# Side-chain substitutions in a minibinder against a DUF2147 protein

The target is a DUF2147 domain-containing protein. Its binding site combines β-strands, which carry both nonpolar and charged side chains, with a neighbouring hydrophobic loop.

Target sequence: MATALPGRGHMRKTFKTLIMALPLAAASLLAQAADSPVGHWKTIDDETGKPKSVVQIEQLANGTLSGKVVEILQSNHGPNPTCDKCDGALKGKPIKGMTILWGLKPDGTAVWGGGSVLDPAKGKTYKAKITLTEGGKKLQMRGYVGIEALGRTQTWVRE

Starting binder sequence: SEEENEREIDEYADDVEEAIDFFEKLLEEFPGGGLTESEIVSHFMEYSGITDRDFALRIIRLVYYDAREINF

A model of the two together, with the target as the first chain:
Amino acid sequence: MATALPGRGHMRKTFKTLIMALPLAAASLLAQAADSPVGHWKTIDDETGKPKSVVQIEQLANGTLSGKVVEILQSNHGPNPTCDKCDGALKGKPIKGMTILWGLKPDGTAVWGGGSVLDPAKGKTYKAKITLTEGGKKLQMRGYVGIEALGRTQTWVRE
Amino acid sequence: SEEENEREIDEYADDVEEAIDFFEKLLEEFPGGGLTESEIVSHFMEYSGITDRDFALRIIRLVYYDAREINF
Repeated sequence: MATALPGRGHMRKTFKTLIMALPLAAASLLAQAADSPVGHWKTIDDETGKPKSVVQIEQLANGTLSGKVVEILQSNHGPNPTCDKCDGALKGKPIKGMTILWGLKPDGTAVWGGGSVLDPAKGKTYKAKITLTEGGKKLQMRGYVGIEALGRTQTWVRE
Repeated sequence: SEEENEREIDEYADDVEEAIDFFEKLLEEFPGGGLTESEIVSHFMEYSGITDRDFALRIIRLVYYDAREINF
């Protein structure tokens, strides 16, 4: 029978291995939060650099992303602006609570495309593509007409 | 002016929509881009049958205006 005294001392060193597992679990949580556009986003006026609104992005049961204005931060038309130039059922409706982004589907790594975005000030709908950047802290919101080259990108910041 | 551009987008809505469709076709033929504005206008005139070059250019620029004014 082998009487290994070093085995008992070496068993205490196994606690160091357990400590190393905790950092890996924390890193996994951070990486998971960086992989999804779901959440709350401040929309940024790219002329002034100031937040205009908060949009909540969620994934619908059909797998597409939808974005709803949940807060107005800056308005030239009072605290409760309406979509006066919208068509149909949206005409004259409050912008707060309005779905302005819809139909986005996965389109590669950190990219969702094939969707639509409404500019509620003009009542105009554009094609939409979003890209997560900076580890999921920023969202590049591109609206365009026809082809992606004919468009404008705004940076949204995760709240 | 923005007011004039918005009125002309409505006035020439069919031509503007045709130009949007043209850009989709143009991308299929020239996926890398690299066309000058003059070349784009010439291709649009062929696509649309528009013979007035100044008018064709105006329609192309109304599409550019619409794209640049996207804000949300």

Helices 1 and 3 of the 72-residue binder face the target's loop at Val145, Ile147 and Leu150, while the binder's C-terminal tail lies against the strands. All structures and outcomes here are predictions from a structural model, plausible but untested by experiment. Each round is compared with the reference, the best design up to that point.

## Round 1: Ile70Ser

Ile70Ser lowers predicted affinity. In the binder's tail, isoleucine rests against target Tyr126, Gly143 and Tyr144 and makes a backbone hydrogen bond to Arg152. The serine variant cannot be placed reliably, perhaps because a small polar group covers too little of this surface.

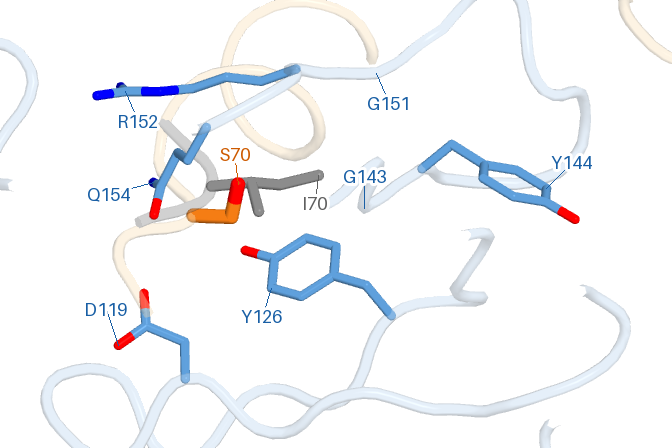
Ile70Ser, with the old side chain gray, the new one orange, and target residues including Tyr126, Tyr144 and Arg152 blue. These views use one predicted model apiece and draw its polar contacts as dashes; only those that persist from model to model count as bonds in the text.

## Round 2: Ile70Lys

With Ile70Lys, the modelled interaction also gets weaker, and the binder's position is uncertain. Lysine has a long hydrocarbon stem, but its flexibility and charge probably make it a poor replacement for branched isoleucine beside the target's tyrosines.

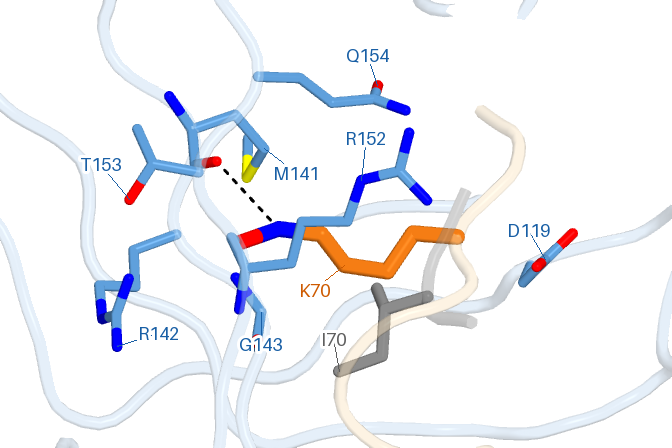
Ile70Lys near target Met141, Gly143 and Arg152.

## Round 3: Phe72Thr

Predicted affinity is much lower with Phe72Thr. The binder's terminal phenylalanine nestles among target Val117, Met141, Gln154 and Trp156. No dependable bound structure emerges for threonine, which is presumably too small to fill the ring's place.

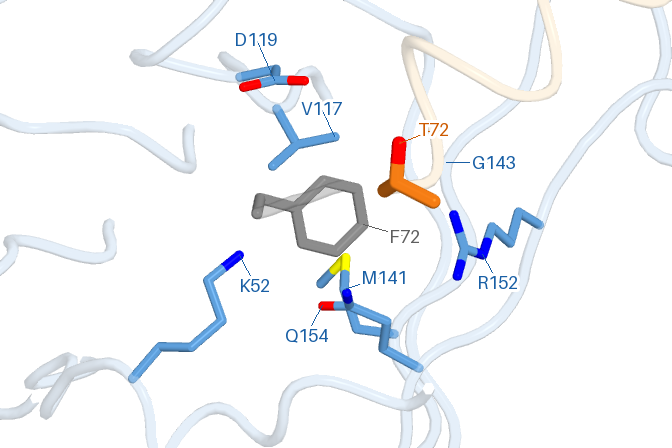
Phe72Thr, overlaid on the reference pose, with target Val117, Met141 and Gln154.

## Round 4: Phe72Asn

Phe72Asn makes the modelled interaction far weaker. The variant's contacts are uncertain, but an amide that prefers water seems ill suited to the largely nonpolar pocket that held the ring.

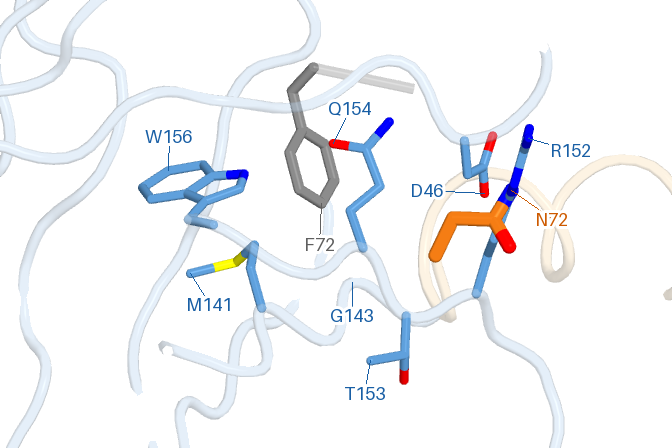
Phe72Asn, overlaid on the reference pose, with target Met141, Gln154 and Trp156.

## Round 5: Leu27Gln

Leu27Gln makes the modelled interaction far stronger, and this variant becomes the reference. Both side chains reach from helix 1 to target Ile147, so the contacts do not explain the gain. Glutamine may suit a partly exposed position, touching the target while offering its amide to water.

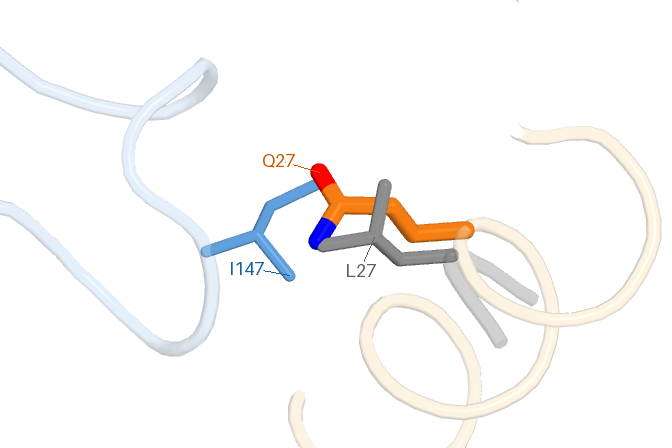
Leu27Gln beside target Ile147.

## Round 6: Val16Pro

Val16Pro sharply lowers predicted affinity. This helix 1 valine has no consistent contact with the target, yet the variant lacks a well-defined placement. Proline has no backbone amide hydrogen and probably distorts the helix that presents binder residues 20, 23, 24 and 27.

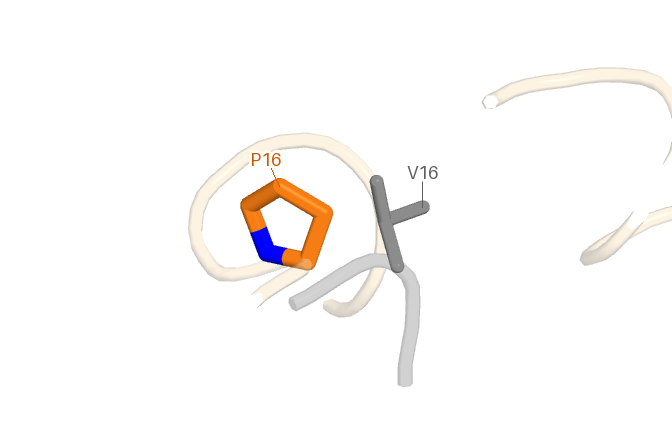
Val16Pro, overlaid on the reference pose, with no target residue close enough to draw.

## Round 7: Asn71Pro

The modelled interaction gets much weaker with Asn71Pro. This tail asparagine hydrogen-bonds to target Lys52 and Gln154 and has a backbone hydrogen bond to Asp119. Proline removes the side-chain amide and constrains the backbone, either of which could explain why no clear binding mode remains.

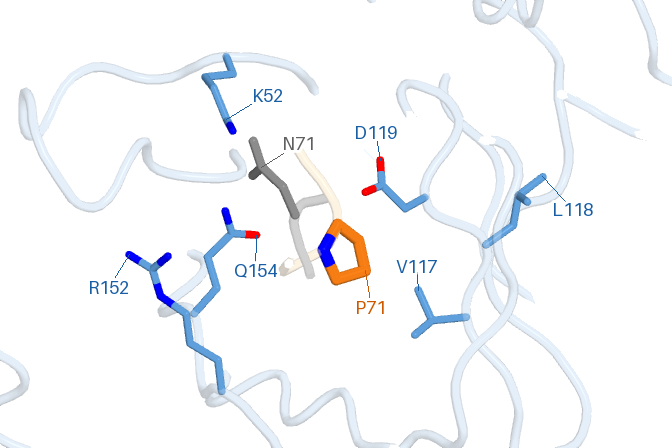
Asn71Pro with target Lys52, Asp119 and Gln154.

## Round 8: Val63Phe

Val63Phe gives far lower predicted affinity. Valine, on helix 3, only grazes target Val145 and Leu150. The variant's placement is unresolved, and the larger ring may crowd the target's loop or the binder's own helices.

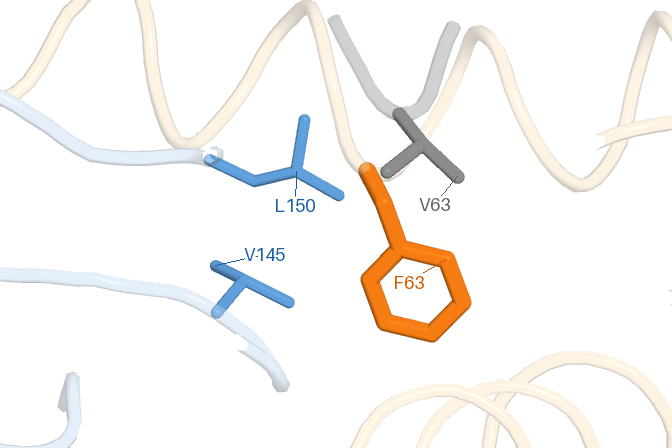
Val63Phe near target Val145 and Leu150.

## Round 9: Phe72Thr

Repeated with binder Gln27 present, Phe72Thr again leaves the modelled interaction much weaker. Here the ring contacts target Val117, Met141, Gly143 and Gln154. Without it the binder has no reliable placement, suggesting that the gain in helix 1 cannot compensate.

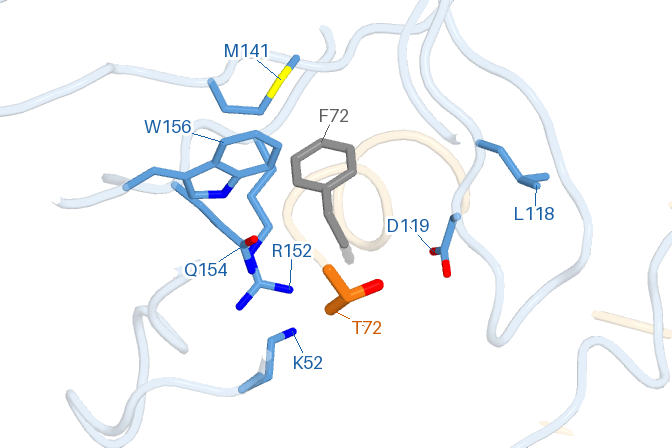
Phe72Thr, overlaid on the reference pose, with target Met141, Gln154 and Trp156.

## Round 10: Asn71Tyr

Predicted affinity is far lower for Asn71Tyr. Tyrosine keeps the backbone hydrogen bond to target Asp119 and leans against Arg152, but the hydrogen bonds to Lys52 and Gln154 disappear. The new packing apparently cannot replace the polar contacts of the short amide.

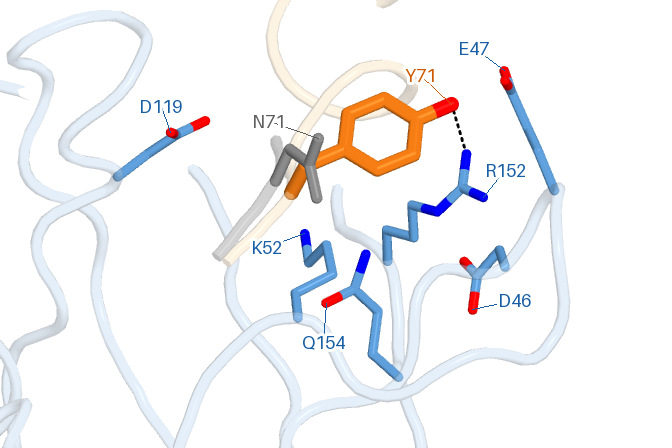
Asn71Tyr among target Lys52, Asp119, Arg152 and Gln154.

## Round 11: Ala67Tyr

Ala67Tyr greatly weakens the modelled interaction. Alanine's methyl group, on helix 3, fits against target Val145 and Leu150. The variant yields no trustworthy complex, likely because tyrosine needs more room than this close approach allows.

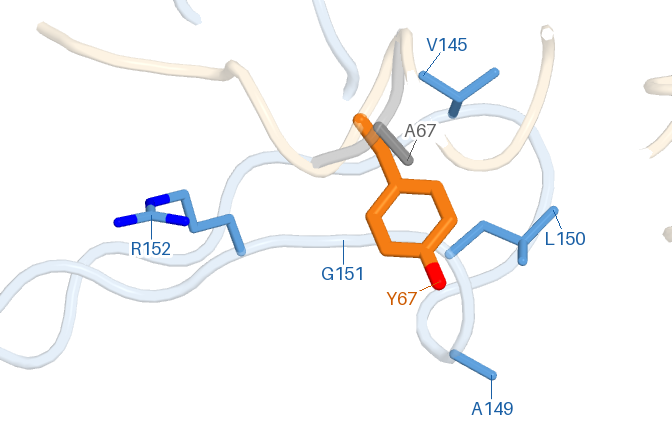
Ala67Tyr near target Val145, Leu150 and Arg152.

## Round 12: Gln27Trp

With Gln27Trp, predicted affinity is lower, so glutamine stays. Tryptophan touches target Ile147, as glutamine and leucine do. Both hydrophobic residues trail glutamine, which suggests that extra nonpolar surface is not what this position needs.

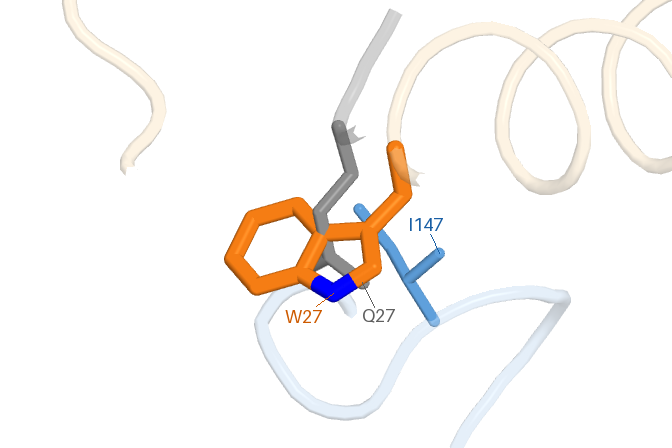
Gln27Trp beside target Ile147.

## Round 13: Ile70Asp

The modelled interaction becomes far weaker with Ile70Asp. Isoleucine's packing against target Tyr126, Gly143 and Tyr144 gives way to an uncertain arrangement. Burying a carboxylate is costly, and together with serine and lysine, this result points to a need for a nonpolar side chain.

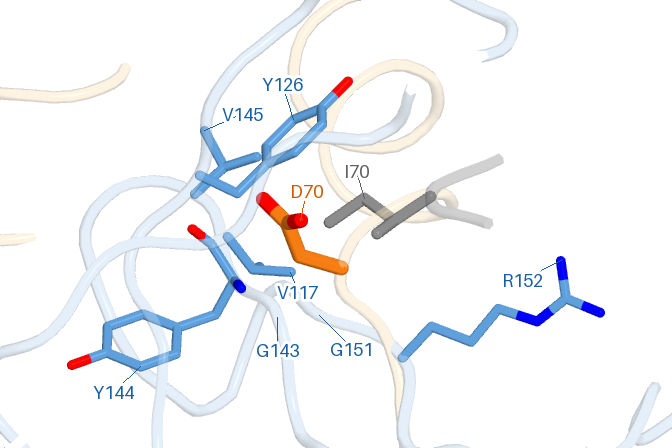
Ile70Asp, overlaid on the reference pose, with target Tyr126, Gly143 and Tyr144.

## Round 14: Glu2Asn

Glu2Asn gives higher predicted affinity and joins Gln27 in the reference. At the start of helix 1, neither side chain makes lasting contact with the target, so the interface offers no explanation. Removing a negative charge from an acidic binder might help indirectly.

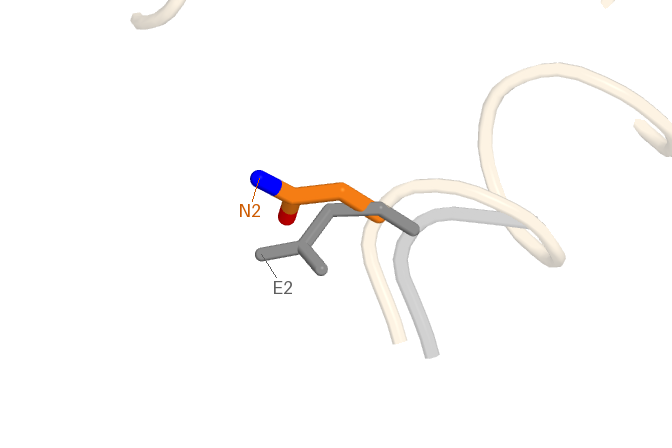
Glu2Asn, with no target residue close enough to draw.

## Round 15: Phe72Asn

On the updated reference, Phe72Asn once more makes predicted affinity much lower. Phenylalanine occupies its pocket, with backbone hydrogen bonds to target Lys52 and Gln154. Asparagine could in principle form these too, but the variant's position is ill defined, suggesting that the ring holds the terminus in place.

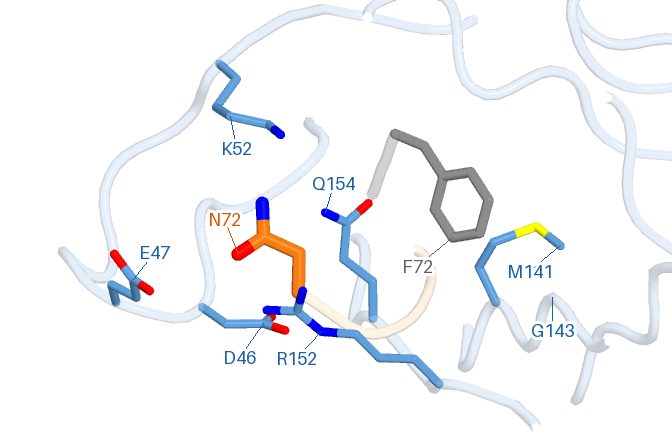
Phe72Asn, overlaid on the reference pose, with target Lys52, Met141 and Gln154.

## Round 16: Asp66Ile

Asp66Ile strengthens the modelled interaction and is carried forward. The helix 3 aspartate forms a salt bridge with target Lys122, and both touches and hydrogen-bonds to Tyr126. Isoleucine trades these for contact with target Val145. Elsewhere, binder Phe23 gains contact with target Ile147, while binder Asn71 loses its backbone hydrogen bond to target Asp119. Nonpolar packing along the loop may outweigh the lost polar bonds, which must compete with water.

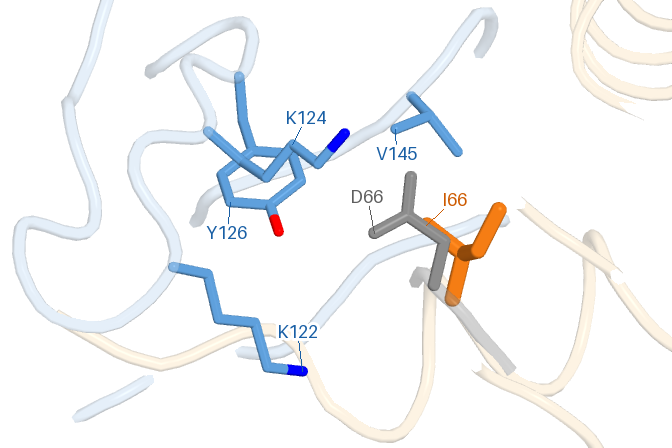
Asp66Ile with target Lys122, Lys124, Tyr126 and Val145.

## Round 17: Phe23Val

Phe23Val lowers predicted affinity by a wide margin. From helix 1, valine still reaches the same target residues as phenylalanine, Ile147 and Leu150. The unchanged partners do not explain the loss, though the smaller side chain probably covers them less fully.

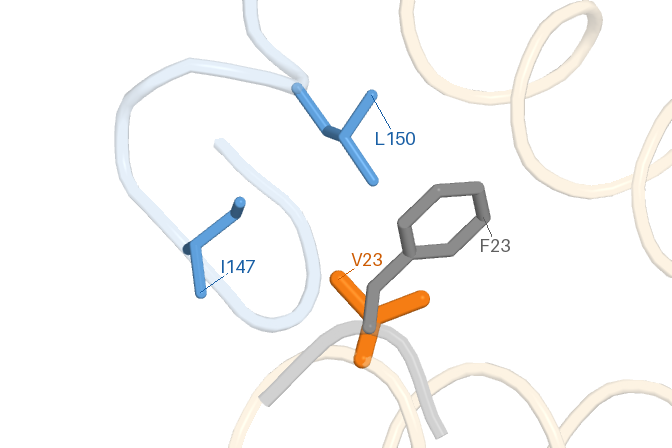
Phe23Val beside target Ile147 and Leu150.

## Round 18: Met45Ile

Met45Ile leaves predicted affinity essentially unchanged, and the reference keeps methionine. The position lies on helix 2, where neither side chain consistently reaches the target, so exchanging one nonpolar residue for another plausibly matters little.

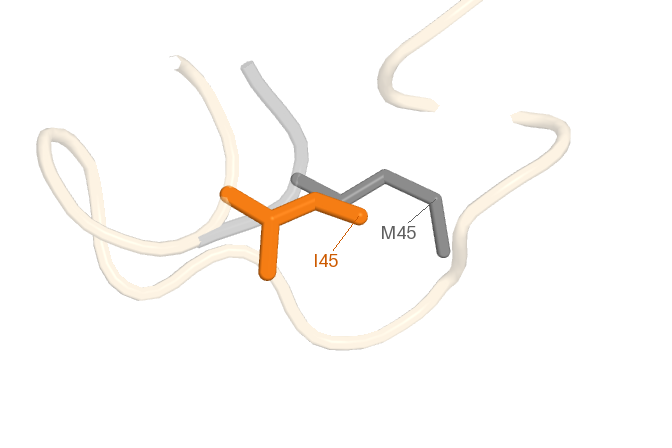
Met45Ile, with no target residue close enough to draw.

## Round 19: Glu24His

The modelled interaction gets weaker with Glu24His. Glutamate, on helix 1, forms a salt bridge with target Lys127 and lies against Gly146. Histidine keeps the Gly146 contact, hydrogen-bonds to that residue's backbone and reaches Ile147, but loses the salt bridge. The charge pair appears to be worth more than these additions.

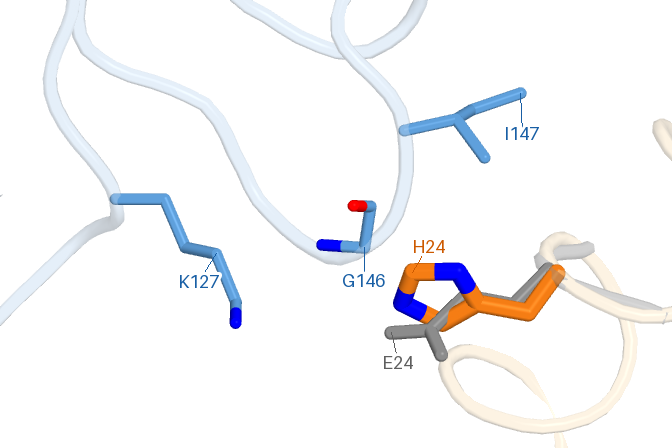
Glu24His with target Lys127, Gly146 and Ile147.

## The final design: Glu2Asn + Leu27Gln + Asp66Ile

The best design overall carries Glu2Asn + Leu27Gln + Asp66Ile. Its predicted affinity is far higher than that of the start, and its interface is modelled with confidence.

Final binder sequence: SNEENEREIDEYADDVEEAIDFFEKLQEEFPGGGLTESEIVSHFMEYSGITDRDFALRIIRLVYYIAREINF

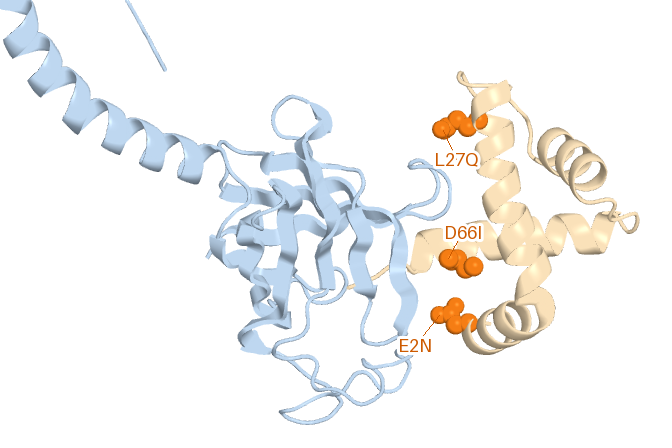
The whole final complex, with the target pale blue, the binder pale orange, and side chains that differ from the start as orange spheres.

## What this target wants from a binder

Along the target's strands, the predictions favor a tail with nonpolar Ile70 against target Tyr126 and Tyr144, the Asn71 amide bonded to target Lys52 and Gln154, and aromatic Phe72 among target Val117, Met141 and Trp156.

At the target's hydrophobic loop, they favor nonpolar binder side chains of matching size: a large ring at 23, isoleucine at 66, and compact residues at 63 and 67. Binder Ile20 and Tyr64 also contact this loop but are not varied. Nearby, glutamine is preferred at binder position 27, and glutamate at 24, paired with target Lys127.

The predictions argue against polar or charged residues at binder position 70, small polar ones at 72, bulky rings at 27, 63, 67 or 71, and proline at 16 or 71.